Scientist: The target is an ABM domain-containing protein from unclassified Chloroflexota, and the binder is a nanobody.

Target: MGENNMVVVQNRITAPASMAERIEHGFGQHSNLNEQPGFVSFKLLKATQAPGVAEDEVLYIASTEWESMEAYEAWRSGDAFARAHSGGQGPMRATLEIFEVKVTR

Starting design: QVQLQESGGGLVQAGGSLRLSCAASGSSVSGSMLTWYRQAPGKQREWVATMFFLGFAIYASSVEGRFTLSRDNAKNTVYLQMNSLKPEDTAVYYCNLANSSGSYWGQGTQVTVSS

Predicted starting complex, target first:
Amino acid sequence: MGENNMVVVQNRITAPASMAERIEHGFGQHSNLNEQPGFVSFKLLKATQAPGVAEDEVLYIASTEWESMEAYEAWRSGDAFARAHSGGQGPMRATLEIFEVKVTR
Amino acid sequence: QVQLQESGGGLVQAGGSLRLSCAASGSSVSGSMLTWYRQAPGKQREWVATMFFLGFAIYASSVEGRFTLSRDNAKNTVYLQMNSLKPEDTAVYYCNLANSSGSYWGQGTQVTVSS
Repeated sequence: MGENNMVVVQNRITAPASMAERIEHGFGQHSNLNEQPGFVSFKLLKATQAPGVAEDEVLYIASTEWESMEAYEAWRSGDAFARAHSGGQGPMRATLEIFEVKVTR
Repeated sequence: QVQLQESGGGLVQAGGSLRLSCAASGSSVSGSMLTWYRQAPGKQREWVATMFFLGFAIYASSVEGRFTLSRDNAKNTVYLQMNSLKPEDTAVYYCNLANSSGSYWGQGTQVTVSS
């Protein structure tokens, strides 16, 4: 197939630095993601340099890659609000971003 | 408009269990960060647990191993299963939904754990 239908779904998480260990622990727990049809990979990324992050905060990206939007939506029981981007007034704030993969090398 | 309705609170003996529900309308729980907080009389509001959009959950150390978050996307509801309850878990429990439109709060549900 010459077309790339892959998508990347990311949750961008800003939290107090005191939460860092809890975030890493929680995302490190066992998940059935690896067994989901069309799941490709998961990474939890911690920003070491990011503009707009306060000195007492940490930024994480929980990044998943899927073979298609349909595969992601089947796992998440698809909802139009899943594409919402930002929010929150509590100590943790999160955005959801969904990307089509247009170029792979 | 986003609305949240908490339910499932009540009076329970120490060692017992309760399941709290946070039902959402106007926004999807599957595309949101959902957080439970609690506030005991005379205390500041305390973070309890957060579920991220991927279904991963993190917990405060005081409740880890006893409390479990889960989600039913078809009912657009998040649950907090509370087991092995202690008197210090007595509080009003609030759910918070955060998405791109903003941050929304429920009315709270009272949990009282008697010794």

How does the nanobody sit?

Colleague: Its CDR2 loop lays Phe52, Phe53, Leu54, Phe56 and Ile58 against a largely hydrophobic surface of target strands and helices. CDR3 meets the target loop around His85 to Gln89, and framework Glu64 forms a salt bridge with target Arg22. Numbering is sequential along each chain, not by an antibody scheme. All structures and binding changes here are computed predictions, not measurements.

Scientist: Binder Ala57 only grazes target Gly26. What does Ala57→Val do?

Colleague: Predicted binding is much stronger, and this mutant becomes the working design. Valine still only grazes Gly26, but binder Ile58 gains packing on target Phe27, and binder Glu64 on target His25, while some packing on target Ala94 and His85 goes. The branched side chain may help indirectly, by steadying the local backbone.

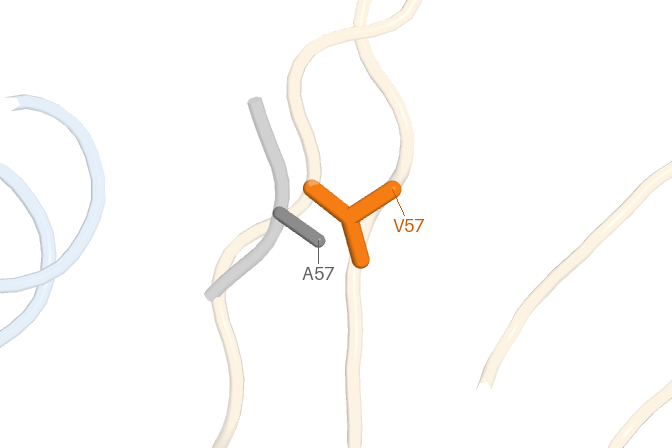
Ala57→Val has no target residue near enough to draw; close-ups show the old side chain in gray, the new in orange and target residues in blue. Here and below, any dashes link polar atoms that lie close in one sampled model; the discussion ignores those that don't recur across predictions.

Scientist: Binder Tyr59 has a backbone hydrogen bond with target Arg22. How about Tyr59→Leu?

Colleague: That weakens predicted binding. Leucine hardly reaches Arg22, the pose shifts, and the recently gained packing on target Phe27 and His25 disappears. Tyrosine may help hold this stretch in place.

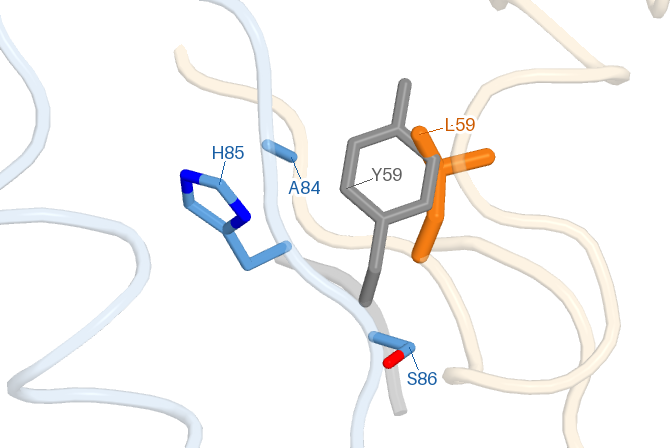
Tyr59→Leu, shown with target Ala84, His85 and Ser86.

Scientist: Binder Phe52 rests against target Ile13, Phe27 and Met92. What happens with Phe52→Val?

Colleague: Predicted binding is far weaker. Valine keeps only Phe27, and the binder shifts. It is hydrophobic but probably too short to span the patch.

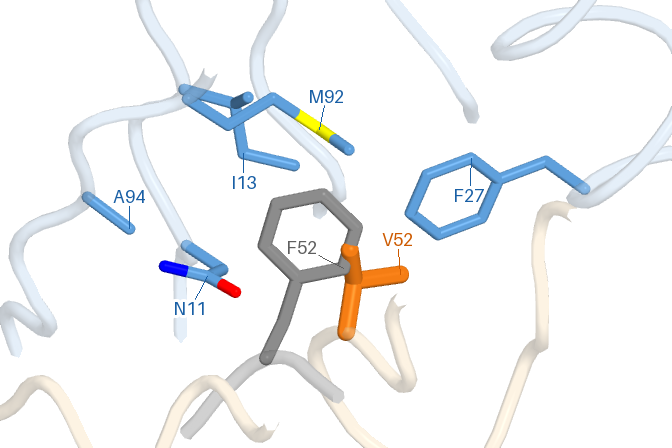
Phe52→Val among target Ile13, Phe27 and Met92.

Scientist: And Phe52→His, against those same residues?

Colleague: Much weaker predicted binding again, with no reliable placement of the binder. A smaller, more polar ring likely suits these greasy neighbors poorly.

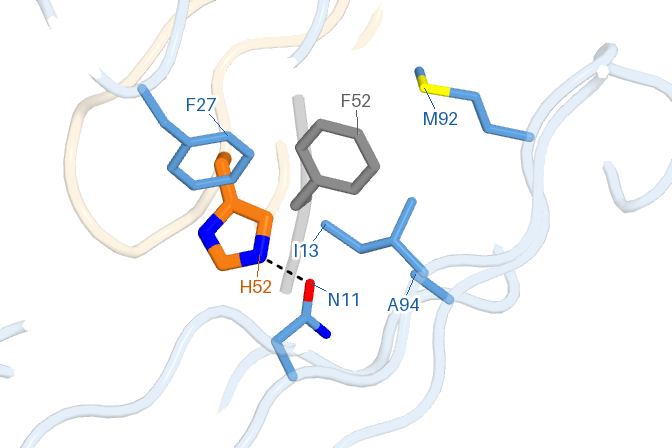
Phe52→His with target Ile13, Phe27 and Met92.

Scientist: In CDR1, Ser30 brushes target Ala80 and Phe81. What about Ser30→Ala?

Colleague: Predicted binding is essentially unchanged, so serine stays. Alanine makes no persistent contact, and the hydroxyl seems to contribute little.

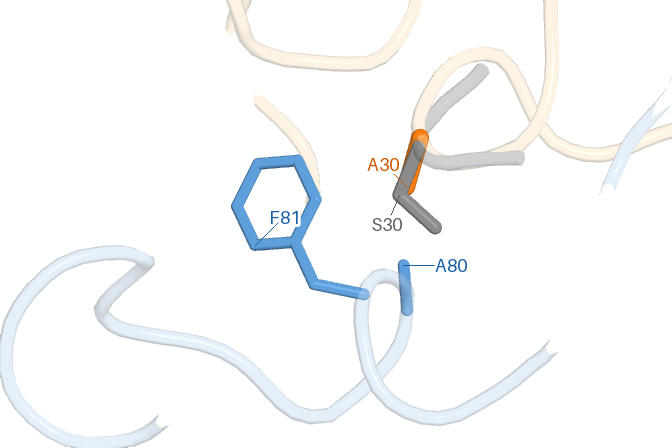
Ser30→Ala beside target Ala80 and Phe81.

Scientist: In the working design, Leu54 packs against target Asn11, Tyr72, Trp75 and Leu96. How does Leu54→Arg fare?

Colleague: It makes predicted binding much weaker and leaves the pose uncertain. A long, charged side chain is probably hard to bury in this largely aromatic and hydrophobic pocket.

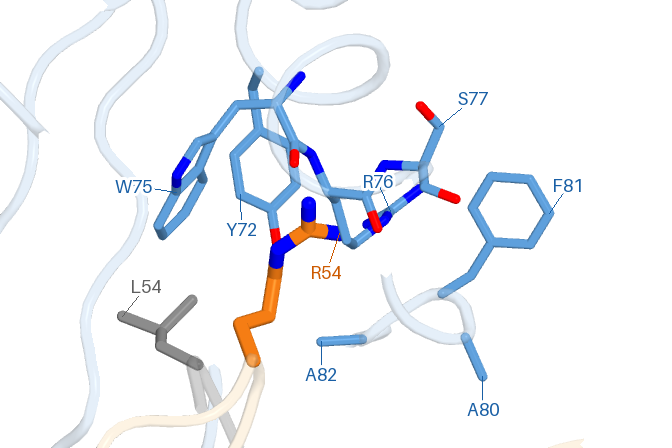
Leu54→Arg, laid onto the earlier design's pose, with target residues including Tyr72, Trp75 and Arg76.

Scientist: Back at binder Tyr59, with its backbone bond to target Arg22, what does Tyr59→Arg give?

Colleague: Far weaker predicted binding. The arginine finds no steady partner, and binder Glu64 loses its salt bridge to Arg22. Beyond removing whatever support tyrosine gives, the added positive charge may disturb that pair.

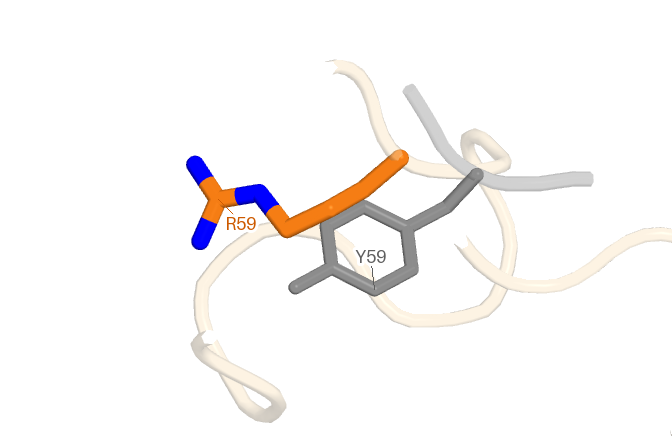
Tyr59→Arg, with no target residue close enough to show.

Scientist: Binder Gly31 lightly touches target His85. What follows from Gly31→Asp?

Colleague: Predicted binding stays about level, and the change is not kept. Aspartate packs against His85 and hydrogen-bonds to it, while binder Arg71 and Asn73 gain polar links to target Asp79. Binder Tyr37 loses target Pro91, however. That loss, or the cost of stripping water from aspartate, may cancel the gains.

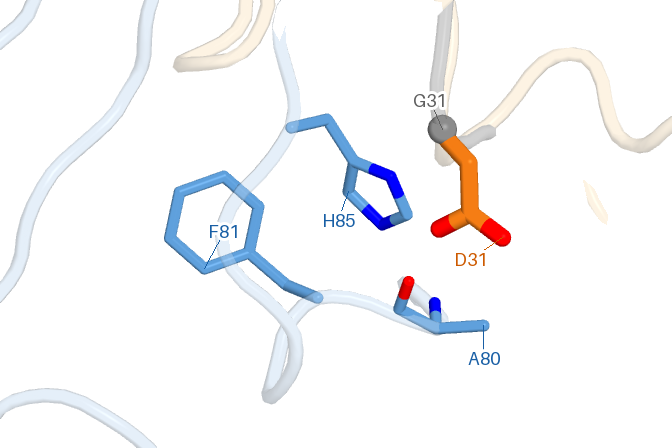
Gly31→Asp near target Ala80, Phe81 and His85.

Scientist: In CDR3, Gly102 just reaches target Gly88. And Gly102→Asn?

Colleague: This mutant has weaker predicted binding. Asparagine makes no lasting contact, binder Met33 loses target Met92, and binder Leu54 loses target Tyr72. Glycine may allow a loop shape that asparagine adopts less easily.

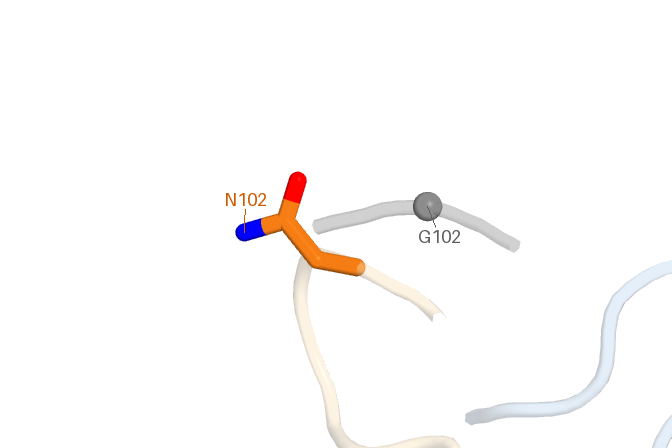
Gly102→Asn, with no target residue within drawing range.

Scientist: Binder Thr50 lies against target Met92. What does Thr50→Pro do?

Colleague: Predicted binding becomes much weaker, and no dependable pose emerges. Proline restricts the backbone and lacks an amide hydrogen, so it may distort the strand leading into CDR2.

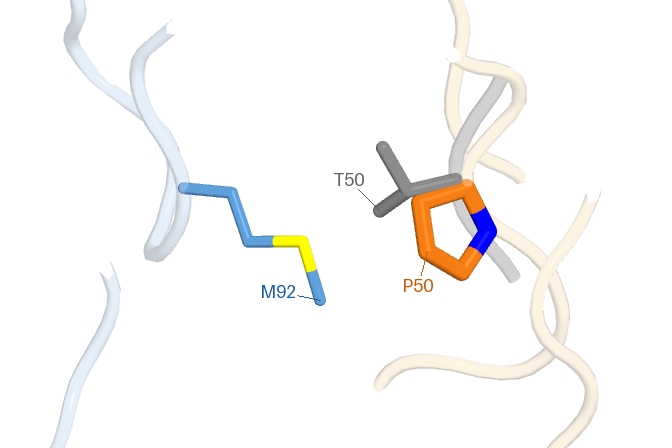
Thr50→Pro next to target Met92.

Scientist: Binder Phe53 contacts target Asn11, His85, Ala94, Thr95 and Leu96. How about Phe53→Leu?

Colleague: Predicted binding is weaker. Leucine keeps Ala94 and Thr95, adds target Ala82 and has backbone hydrogen bonds with target Asn11 and Arg76, but loses His85 and Leu96. Binder Tyr59 and Glu64 also release target Arg22. The broad ring probably seats the loop better.

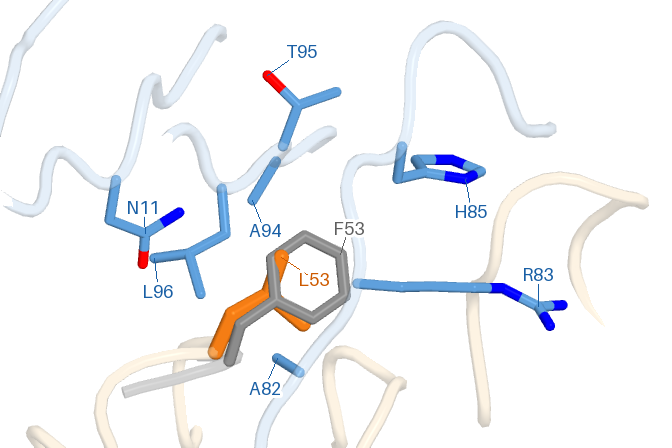
Phe53→Leu with target residues including Asn11, His85, Ala94 and Leu96.

Scientist: What about Phe52→Ser, where the binder's ring meets target Ile13, Phe27 and Met92?

Colleague: Predicted binding comes out far weaker, without a trustworthy pose. Small, polar serine presumably leaves that hydrophobic space unfilled.

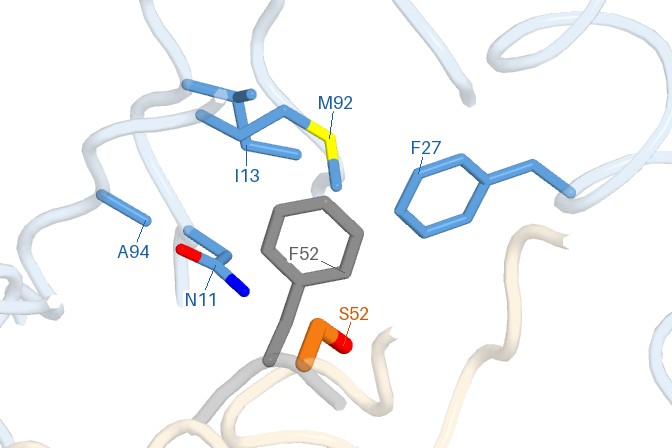
Phe52→Ser facing target Ile13, Phe27 and Met92.

Scientist: Binder Ser103 sits against target Gln89. What happens with Ser103→Glu?

Colleague: Predicted binding is stronger, and the change joins Val57 in the working design. Glutamate packs against target Gly88 and hydrogen-bonds to the Gln89 backbone, though binder Phe53 loses target His85. Its longer reach may give a better hold on this loop; no salt bridge appears.

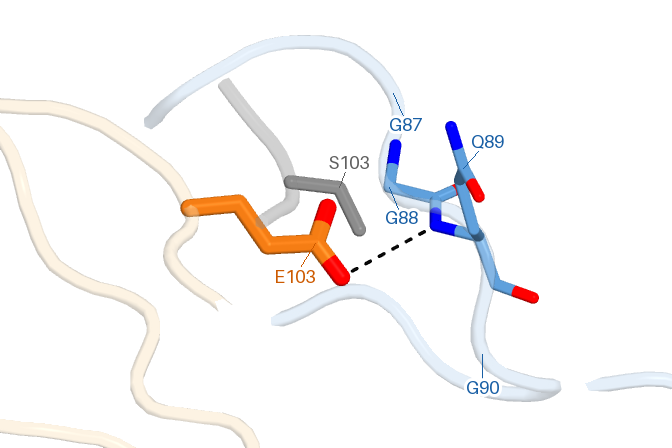
Ser103→Glu along target Gly87, Gly88, Gln89 and Gly90.

Scientist: Binder Asn99 has no stable target contact in this design. What does Asn99→Ser give?

Colleague: Much weaker predicted binding. Serine has no stable contact either, yet the pose moves and binder Tyr59 and Glu64 lose their bonds to target Arg22. Local contacts don't explain this; asparagine may support the shape of CDR3.

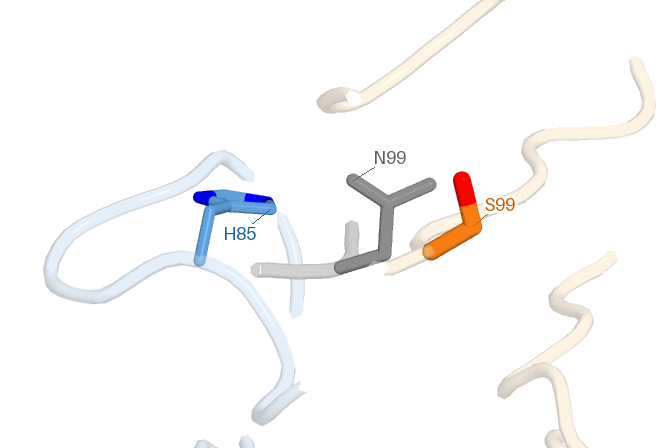
Asn99→Ser, shown with target His85.

Scientist: Binder Leu54 now touches target Val9, Tyr72, Trp75 and Leu96, with a backbone hydrogen bond to Arg76. How does Leu54→His fare?

Colleague: It strengthens predicted binding and enters the working design. Histidine keeps the packing on Tyr72, Trp75 and Leu96, adds packing on target Arg76 and Asp79, and hydrogen-bonds to Tyr72 and Asp79. Binder Phe53 also gains target Asn11, and binder Phe56 gains target Leu33. Unlike arginine, the compact ring seems to fit the pocket while satisfying its polar rim.

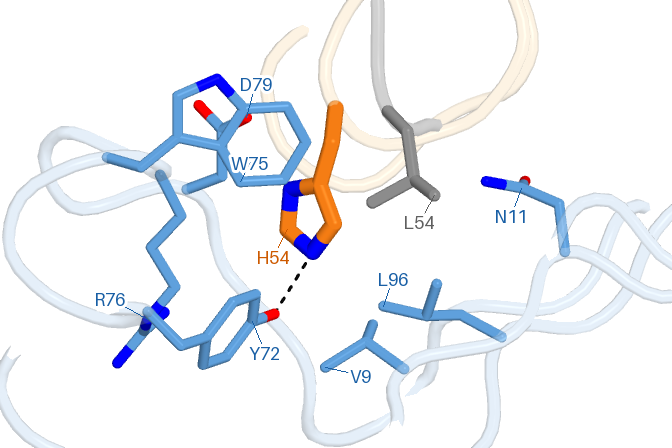
Leu54→His with target residues including Tyr72, Trp75, Asp79 and Leu96.

Scientist: Binder Phe56 nestles among target Phe27, His30, Leu33, Phe42 and Trp75. And Phe56→Leu?

Colleague: Predicted binding is far weaker. Of those partners, leucine retains only Phe27. This aromatic-rich cluster likely needs a large, flat ring to reach across it.

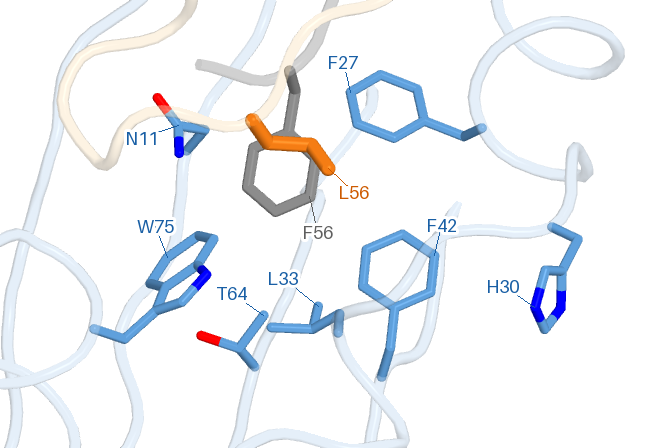
Phe56→Leu among target Phe27, His30, Leu33, Phe42 and Trp75.

Scientist: Binder Met33 now leans on target Ser86. What about Met33→Glu?

Colleague: The result is much weaker predicted binding. Glutamate only skims target Arg83, His85 and Ala94. The pose shifts, and binder Phe53 loses its backbone bond to target Asn11 and its packing on Ala94. A charge with no firm partner may be costly here.

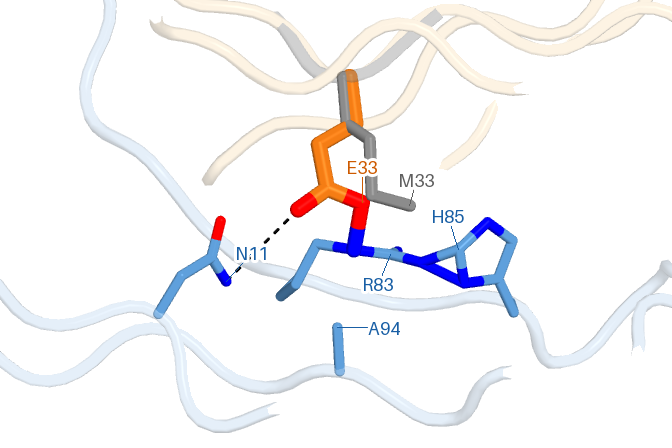
Met33→Glu, with the old binder laid onto the new pose, near target Asn11, Arg83, His85 and Ala94.

Scientist: Binder Phe52 still contacts target Ile13, Phe27 and Met92. What does Phe52→Ile do?

Colleague: Predicted binding is much weaker, and the binder cannot be placed with confidence. Hydrophobicity alone seems insufficient, since a branched chain lacks the ring's size and shape.

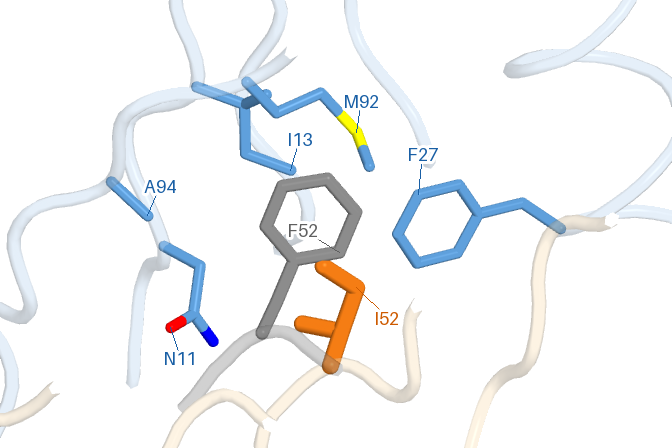
Phe52→Ile beside target Ile13, Phe27 and Met92.

Scientist: Which design comes out best overall?

Colleague: The one carrying Leu54→His/Ala57→Val/Ser103→Glu. Its predicted binding is much stronger than the starting design's, and its interface is modelled with confidence.

Final design: QVQLQESGGGLVQAGGSLRLSCAASGSSVSGSMLTWYRQAPGKQREWVATMFFHGFVIYASSVEGRFTLSRDNAKNTVYLQMNSLKPEDTAVYYCNLANSSGEYWGQGTQVTVSS

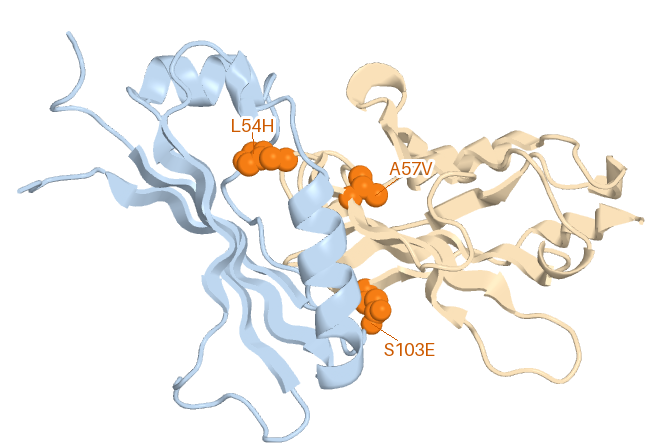
The whole final complex, with the target pale blue, the binder pale orange and the side chains that differ from the start as orange spheres.

Scientist: So what does this target want from a binder?

Colleague: The predictions favor an aromatic CDR2 core: Phe52 against target Ile13, Phe27 and Met92, Phe53 along target Asn11 and Ala94 to Leu96, and Phe56 in the cluster around target Phe42 and Trp75. At binder position 54, they favor histidine, which both packs and hydrogen-bonds with target Tyr72 and Asp79.

Around that core, they favor binder Val57, Glu103 reaching the target's Gln89 backbone, and Tyr59 and Glu64 holding target Arg22. Binder Asn99 and Gly102 are worth keeping despite little direct contact, whereas the changes tried at binder positions 30 and 31 make little difference.

They argue against shrinking those phenylalanines, and against giving the binder proline at 50, arginine at 54 or 59, or glutamate at 33.